The target is the biotin carboxyl carrier protein of acetyl-CoA carboxylase.

Target sequence: MSTLEELFVIPLREGESLCLGSPDVGLFTGALEQGAWVDEDQIVGRLSRLGRTTSLRAPTGFAGPGRTRAQIASPPPERVLEPVGFGTILYELVLGEGQGEDAPIASDSELEILFVPAPQSGRFYHRPGPDNPPFLNPGDELQEGTTLGLIEVMKTFAHVSYHPGKGLPDRVRMLAWVAADGAEVREGDPLLEFEPL

Starting minibinder sequence: GKIDNLIAIEVVDLGNGSKIFEIEYRSENGKKLGFLIQIINNKILPYSPPNVSKEEIKELIEILEEVLESDKYEYIDKDDLKKAIELLKKQ

A model of the two together, with the target as the first chain:
């Protein structure tokens, strides 16, 4: 049994679009067609690397609160094997108003953000120093001004604080780190996953 | 040498001038890392794993420089490998 041959794609926001991003580096294949519906826990493709293949699944909650599915809005890659890295957009999704079987529709113009995005590119840290505890742990609440990490840019450190608005709720509960301690991030990359309170 | 940390390097030819280096190596901390580097139409594009540090990229550069000088990797186009190394140095 290889329980490590499956990974969940990462729900991301690019602007106002909900997207699914690659969880790892590899050659992406098995892309779903534009217009296809994606349900939670559905296989949405595969990553191949050095002859090994990993299935990609849509995670629970990927389509936001009250929705269990979304529709693919992007065409598949032109190549059968498309190189991708961590965070590479695999699919753009649309959340049709009233098109989901089970989901009540949130406000037309508001999509819930599932992750706190990096405010700038740099190296992300969970803690103020190597001997300190992290700023946050799973289960902790975030609100306006809560410090969640540091980003290092050219040996200068900036605090990363939670700021509601633009799809980020006023209060949330941290579920998990997405960016590891010491990871290089780009502006917009997901730092941590949360649920609204 | 640093090349002892290389687990595998293969070239995947996707056609139409697109080639992929698939690379796996072990960092000094024992962490297994995978990278892809695409060469397409004389452009070079990196694809990174999660949680890669600048030090781990430097380690990869050192490994690839040793691959460049090794007789055991003649199946790898040296000009392509040199381009990949230069790309990584700019990261």
């Amino acid at each position: 049994m290889s329980t490590l041959e499956e990974l969940f794609v990462i729900p991301l926001r690019e602007g106002e679009s909900l997207c699914l991003g690659s969880p790892d580096v590899g050659l992406f294949t098995g892309a779903l067609e534009q217009g296809a519906w994606v349900d939670e826990d559905q296989i949405v493709g595969r990553l191949s690397r050095l002859g090994r293949t990993t299935s990609l699944r849509a995670p629970t909650g990927f389509a936001g609160p009250g929705r269990t599915r979304a529709q693919i809005a992007s065409p598949p890659p032109e190549r059968v094997l498309e190189p991708v890295g961590f965070g590479t957009i695999l699919y753009e999704l649309v959340l049709g108003e009233g098109q989901g079987e089970d989901a009540p529709i949130a406000s037309d113009s508001e999509l819930e953000i599932l992750f706190v995005p990096a405010p700038q590119s740099g190296r992300f840290y969970h803690r103020p120093g190597p001997d300190n505890p992290p700023f946050l742990n799973p289960g902790d609440e975030l609100q306006e001004g809560t410090t969640l990490g540091l980003i290092e840019v050219m040996k200068t450190f900036a605090h990363v604080s939670y700021h509601p608005g633009k799809g980020l709720p006023d209060r949330v509960r941290m579920l998990a780190w997405v960016a590891a301690d010491g990871a290089e991030v780009r502006e917009g990359d997901p730092l941590l996953e949360f649920e609204p309170l | 040498g640093k090349i002892d940390n290389l687990i595998a390097i293969e070239v995947v030819d996707l056609g139409n001038g697109s080639k992929i280096f698939e690379i796996e190596y072990r960092s000094e901390n024992g962490k297994k890392l995978g990278f892809l580097i695409q060469i397409i139409n004389n452009k070079i594009l990196p694809y990174s794993p999660p949680n890669v540090s600048k030090e781990e990229i430097k380690e990869l550069i050192e490994i690839l420089e040793e691959v460049l000088e090794s007789d055991k990797y003649e199946y790898i186009d040296k000009d392509d490998l040199k381009k990949a190394i230069e790309l990584l140095k700019k990261q």

All structures and effects described here come from comparing computed models of the complex, and none has been measured.

The first trial applies p.Tyr47Phe/p.Pro49Ser to the starting binder. Tyr47, in its fourth strand, lies against target Pro83, Val84 and Gly85, while loop residue Pro49 grazes target Val25 and Phe86. The pair is predicted to strengthen binding, and the variant becomes the parent sequence, on which further substitutions are made. Phe47 keeps the same partners, suggesting that this patch needs no hydroxyl on the ring, and Ser49 stays peripheral. Binder Val12 loses target Leu27. These contacts do not explain the gain.

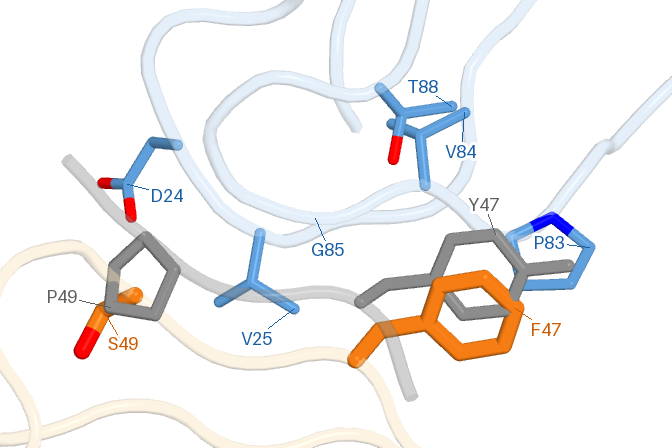
The p.Tyr47Phe/p.Pro49Ser sites, with old side chains in gray, new ones in orange, and target residues including Val25, Pro83 and Val84 in blue. In every panel, a dashed line is a polar contact in that particular model; the description keeps to bonds found in a majority of the models.

Next, p.Glu10Gln/p.Glu24Met/p.Leu36Asn alters three binder strands. Glu10 and Glu24 touch target Leu50, Glu24 also forms salt bridges with target Arg49 and Arg52, and Leu36 covers target Val25, Gly26, Leu27 and Arg49. Predicted affinity is far lower, and the binder cannot be placed reliably. Removing the arginines' charge partner and putting an amide on a largely nonpolar patch are both plausible causes.

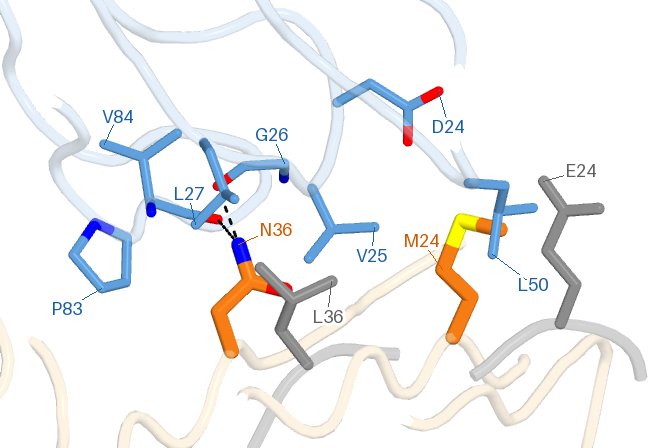
Binder p.Leu36Asn/p.Glu24Met with target residues including Val25, Leu27 and Leu50.

In p.Ser18Met/p.Pro50Glu, the binder gives up a second-strand serine that skims target Arg79 and a loop proline resting on target Asp24 and Phe86. The combination is predicted to weaken binding. Met18 reaches Arg79, but Glu50 finds no stable partner, the binder shifts, and its Glu24 loses the salt bridge to target Arg49. Repulsion between the new glutamate and Asp24 may contribute.

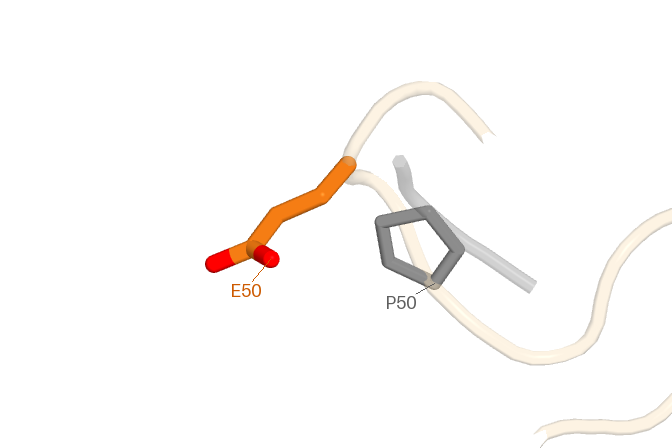
The binder loop at p.Pro50Glu, with no target residue near enough to show.

The trial p.Glu24Tyr/p.Ile40Glu/p.Phe47Ile replaces the partner of target Arg49 and Arg52, a third-strand isoleucine just reaching target Arg79, and the ring over target Pro83 to Gly85. Predicted affinity falls steeply, with no dependable model of the complex. Tyrosine cannot supply the lost negative charge, and branched isoleucine may fit poorly where a flat ring lay.

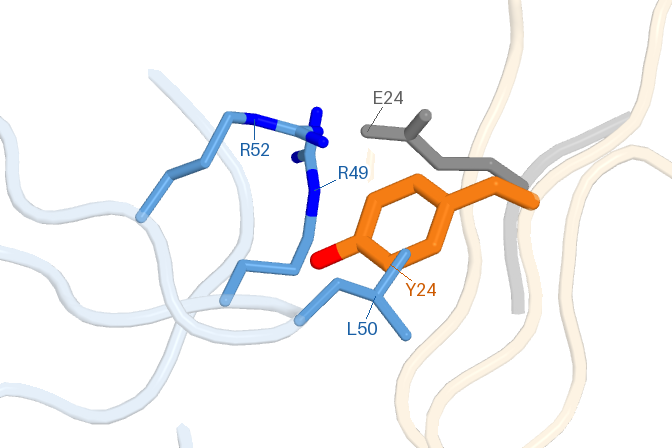
Binder p.Glu24Tyr beside target Arg49, Leu50 and Arg52.

With p.Gly34Ala/p.Gln38Pro/p.Phe47Tyr, two third-strand residues change and position 47 regains its hydroxyl. Binder Gly34 lightly contacts target Val25 and Arg49, while Gln38 and Phe47 share target Pro83. The variant has lower predicted affinity than the parent sequence. Ala34 now meets Arg49 and Tyr47 keeps the ring's contacts, but Pro38 has no steady partner. Proline lacks the backbone NH used in strand pairing, which makes it a likely contributor.

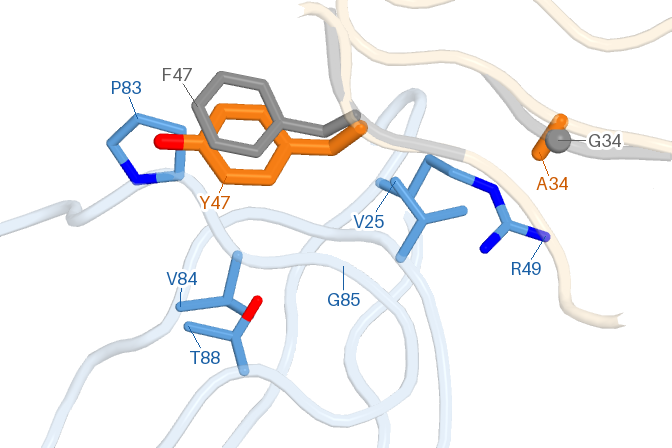
Binder p.Phe47Tyr/p.Gly34Ala with target residues including Val25, Arg49 and Pro83.

Tyrosine appears again in p.Leu36Val/p.Phe47Tyr/p.Asn51Ser. Binder Leu36 spans target Val25 to Leu27 and Arg49, Phe47 covers target Pro83 to Gly85, and loop residue Asn51 has no regular partner. These substitutions are predicted to weaken binding. Val36 reaches only Val25 and Gly26, so it is probably too short. Tyr47 makes the usual contacts, although a cost from its hydroxyl would fit every comparison with phenylalanine so far.

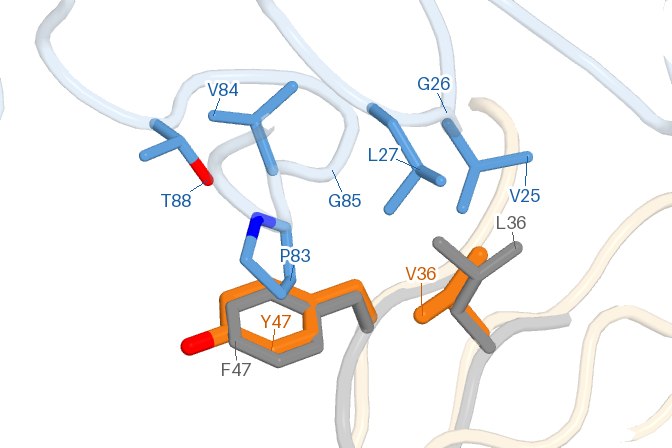
Binder p.Phe47Tyr/p.Leu36Val near target Val25 to Leu27 and Pro83 to Gly85.

The trial p.Gly34Ala/p.Gln38Glu/p.Pro50Asn revisits the glycine near target Val25 and Arg49, the glutamine on target Pro83, and the proline on target Asp24 and Phe86. Predicted affinity is higher, and all three substitutions join Phe47 and Ser49 in the parent sequence. Ala34 rests against Arg49, Glu38 forms a salt bridge with target Arg79, and Asn50 retains Phe86. The new charge pair is an attractive explanation, but no variant isolates it.

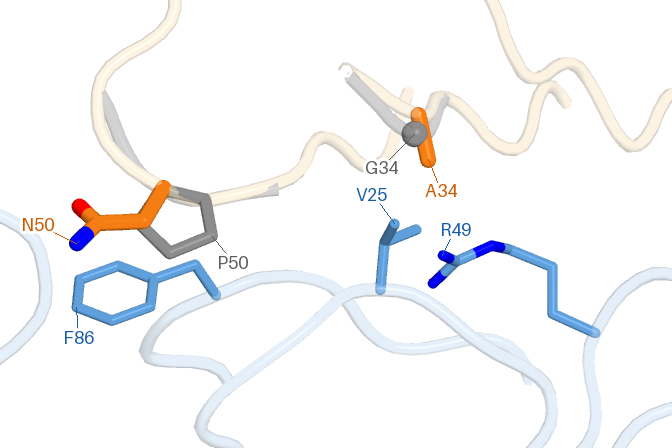
Binder p.Pro50Asn/p.Gly34Ala with target Val25, Arg49 and Phe86.

On this background comes p.Asn16Asp/p.Ser18Met/p.Lys32Pro. Binder loop residue Asn16 has no steady contact, Ser18 brushes target Arg79, and Lys32 sits near the like charge of target Arg52. The set is predicted to weaken binding greatly. Met18 contacts Arg79, but Asp16 and Pro32 hold nothing, the binder moves, and its Asn50 leaves target Phe86. Any relief of repulsion may be outweighed by proline distorting the third strand.

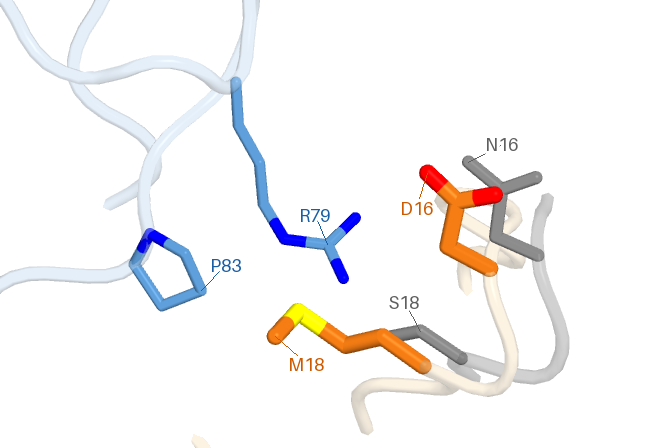
Binder p.Ser18Met/p.Asn16Asp with target Arg79 and Pro83.

In p.Asn16Asp/p.Leu36Asn, the same unengaged loop position changes along with the leucine covering target Val25 to Leu27 and Arg49. Much lower predicted affinity results. Asp16 gains a salt bridge to target Arg79, and Asn36 hydrogen-bonds to Arg49 but keeps only Val25 of the other three partners. The binder shifts, and its Glu24 loses the bridge to target Arg52. New polar bonds apparently cannot repay the lost nonpolar packing.

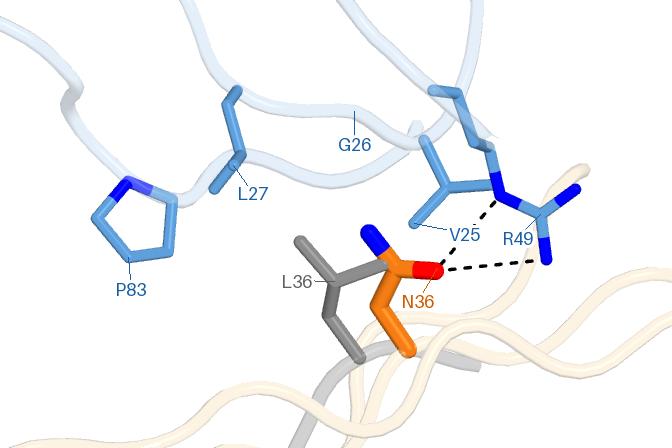
Binder p.Leu36Asn among target Val25, Gly26, Leu27, Arg49 and Pro83.

The pair p.Ile7Lys/p.Asn16Asp involves a first-strand residue and a loop residue, neither in steady contact with the target. It is predicted to weaken binding. Lys7 remains unengaged and Asp16 only grazes target Arg79, yet the binder moves and its Ser48 loses a backbone hydrogen bond to target Phe86. The local contacts do not explain this, so the effect may be indirect.

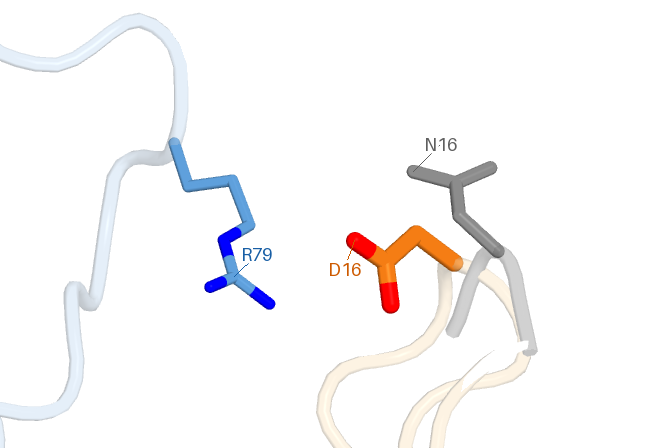
Binder p.Asn16Asp and target Arg79.

Next is p.Glu22Trp/p.Ile40Tyr/p.Ser49Gln. Binder Glu22, in the second strand, lies against target Arg49 and Leu50 and hydrogen-bonds to the Leu50 backbone, whereas Ile40 and Ser49 make only glancing contacts. Predicted affinity drops sharply, and the binding arrangement becomes uncertain. Tryptophan cannot accept a hydrogen bond as a carboxylate does, and its bulk may crowd the site.

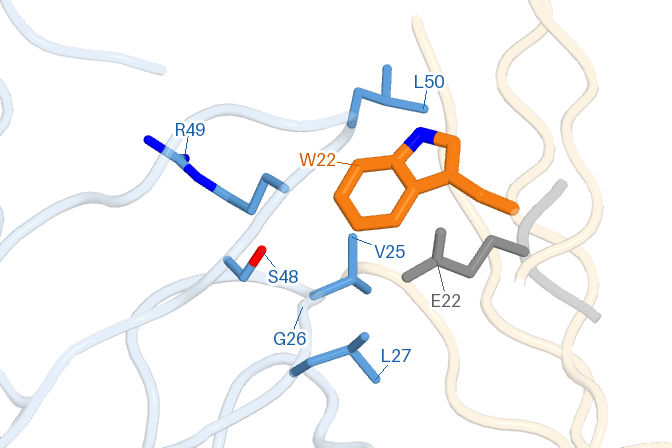
Binder p.Glu22Trp with target residues including Ser48, Arg49 and Leu50.

The substitutions p.Glu10Gln/p.Leu36Phe/p.Glu38Trp affect, respectively, the contact with target Leu50, the cover over target Val25 to Leu27 and Arg49, and the bridge to target Arg79. Together they are predicted to weaken binding markedly. Gln10 keeps Leu50, Phe36 misses Leu27, and Trp38 lies on Arg79 and target Pro83 without pairing charges. Larger side chains seem a poor exchange for leucine's shape and glutamate's charge.

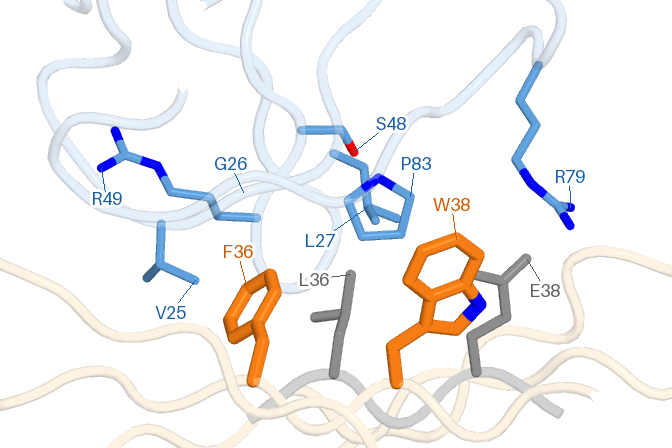
Binder p.Leu36Phe/p.Glu38Trp with target residues including Leu27, Arg49, Arg79 and Pro83.

In p.Leu14His/p.Glu24Phe/p.Ser49Ala, the residues replaced are a first-strand leucine on target Leu27 and Leu81, the glutamate bridging target Arg49 and Arg52, and a peripheral loop serine. Predicted affinity is far below that of the parent sequence, and no trustworthy placement emerges. Methionine, tyrosine and phenylalanine at binder position 24 all accompany this result, which points to a need for the charge, although none is tested alone.

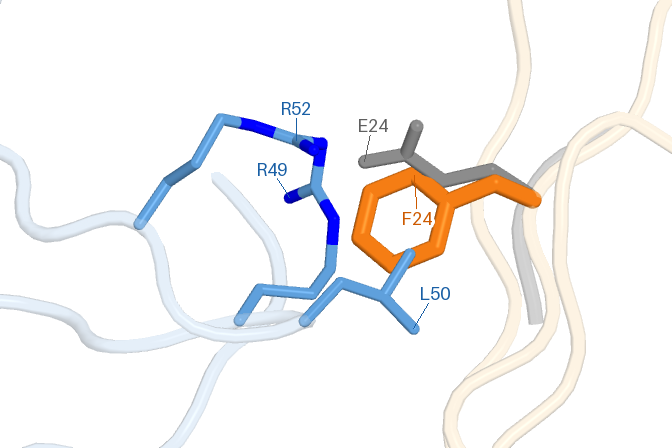
Binder p.Glu24Phe beside target Arg49, Leu50 and Arg52.

The trial p.Ala8Glu/p.Leu14Ser/p.Asn50Ile changes a first-strand alanine on target Leu50, the leucine on target Leu27 and Leu81, and the asparagine on target Phe86. It is predicted to weaken binding substantially. Glu8 adds a salt bridge to target Arg52 and Ser14 a hydrogen bond to target Arg79, but Ile50 disengages. The binder shifts, taking its Phe47 off target Pro83 and Val84. Leu14 may help anchor the original orientation.

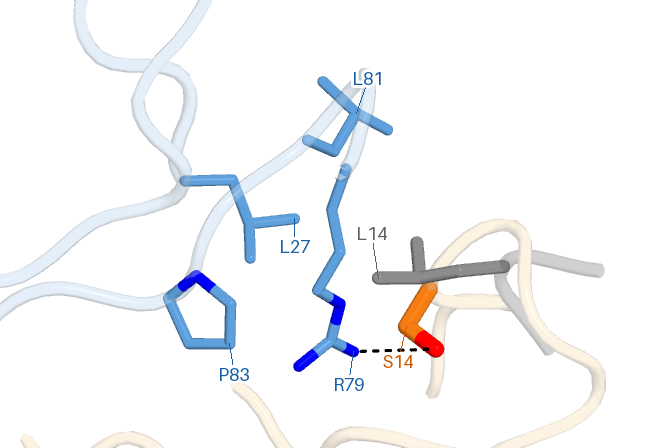
Binder p.Leu14Ser with target Leu27, Arg79, Leu81 and Pro83.

With p.Leu14Tyr/p.Glu22Asp/p.Phe47Met, the same leucine changes alongside the glutamate bonded to the backbone of target Leu50 and the ring on target Pro83 to Gly85. Here predicted affinity is much lower. In a shifted complex, Tyr14 contacts target Arg79 and Leu81 but loses Leu27. Asp22 bridges to target Arg49 without the backbone bond, perhaps for lack of reach, and Met47 moves to target Val25. The replacement contacts appear to be worth less than the originals.

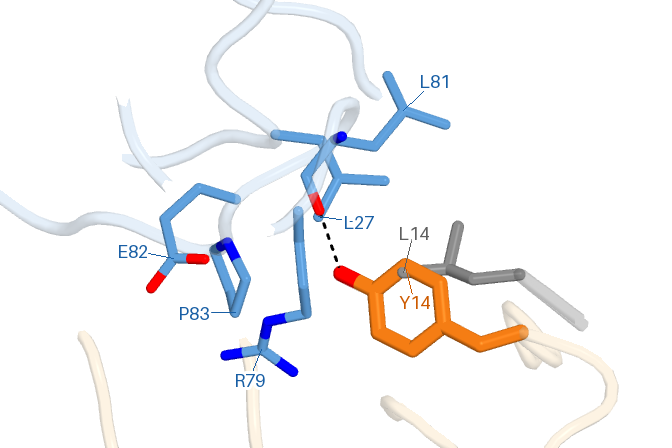
Binder p.Leu14Tyr with target residues including Leu27, Arg79 and Leu81.

The set p.Ala34Val/p.Ser48Met/p.Ser49Pro alters the alanine on target Arg49, the fourth-strand serine hydrogen-bonded to target Phe86, and its lightly engaged neighbor. Predicted affinity is essentially unchanged, so the parent sequence is kept. Met48 preserves the bond, which joins backbone to backbone. Val34 adds target Val25 and Leu50, while binder Glu24 and Leu36 lose Arg49, so gains and losses may cancel.

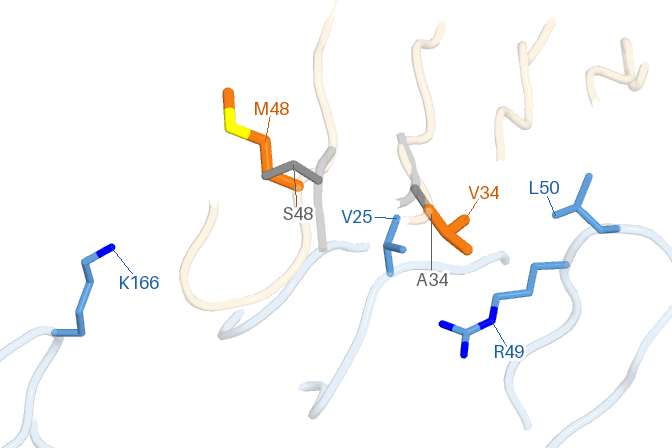
Binder p.Ser48Met/p.Ala34Val with target Val25, Arg49, Leu50 and Lys166.

In p.Leu36Lys/p.Ser48Thr, the leucine over target Val25 to Leu27 and Arg49 changes with the serine bonded to target Phe86. The pair is predicted to weaken binding severely, leaving the binder's position unresolved. Since position 48 accommodates methionine, lysine is the likelier cause: it would bring a positive charge onto a nonpolar patch beside an arginine.

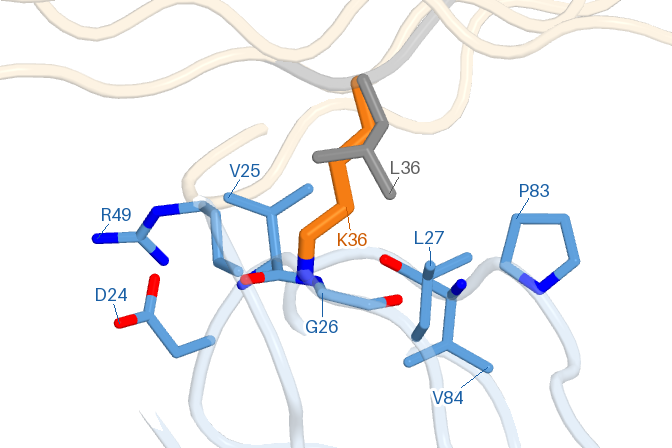
Binder p.Leu36Lys with target residues including Val25, Leu27 and Arg49.

The trial p.Glu22Arg/p.Glu38Arg reverses two binder charges, one against target Arg49 and Leu50 and the other paired with target Arg79. Predicted affinity is far lower, and the complex cannot be modelled with confidence. Each new arginine would face a target arginine, making repulsion a probable reason.

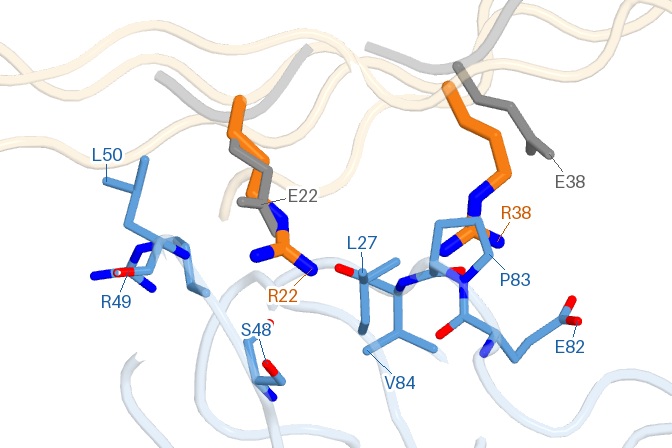
Binder p.Glu22Arg/p.Glu38Arg with target residues including Arg49, Leu50 and Pro83.

The best design overall is therefore p.Gly34Ala/p.Gln38Glu/p.Tyr47Phe/p.Pro49Ser/p.Pro50Asn. Its interface is modelled confidently, and its predicted affinity is far higher than that of the starting binder.

Final sequence: GKIDNLIAIEVVDLGNGSKIFEIEYRSENGKKLAFLIEIINNKILPFSSNNVSKEEIKELIEILEEVLESDKYEYIDKDDLKKAIELLKKQ

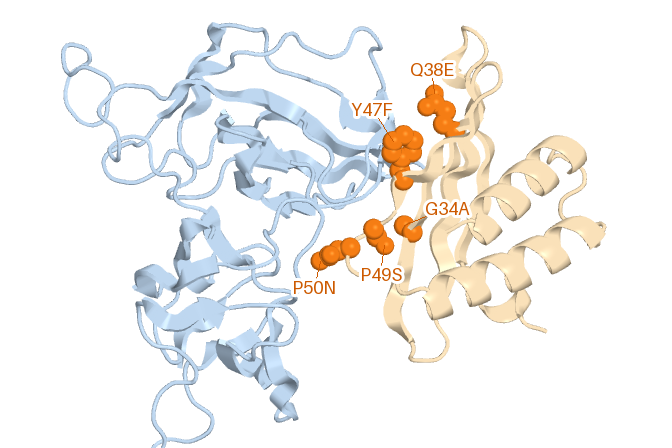
The final complex, with the target in pale blue, the binder in pale orange, and side chains that differ from the start as orange spheres.

Against this target, the predictions favor binder strands that combine nonpolar packing with well-placed acids. Leucine suits position 36, over target Val25 to Leu27, and position 14, against target Leu27 and Leu81. Phenylalanine suits position 47, on target Pro83 to Gly85. Glutamate is favored at 22 for the backbone of target Leu50, at 24 for target Arg49 and Arg52, and at 38 for target Arg79. A small nonpolar residue fits at 34, while the backbone of binder residue 48 and an asparagine at 50 engage target Phe86.

The predictions disfavor adding positive charge opposite the target's arginines, removing the charge at 24, placing proline in the third strand, and changing the size or polarity of Leu36. They also disfavor gaining a polar bond at the expense of established packing. Because every trial combines substitutions, each preference for a single position remains an inference.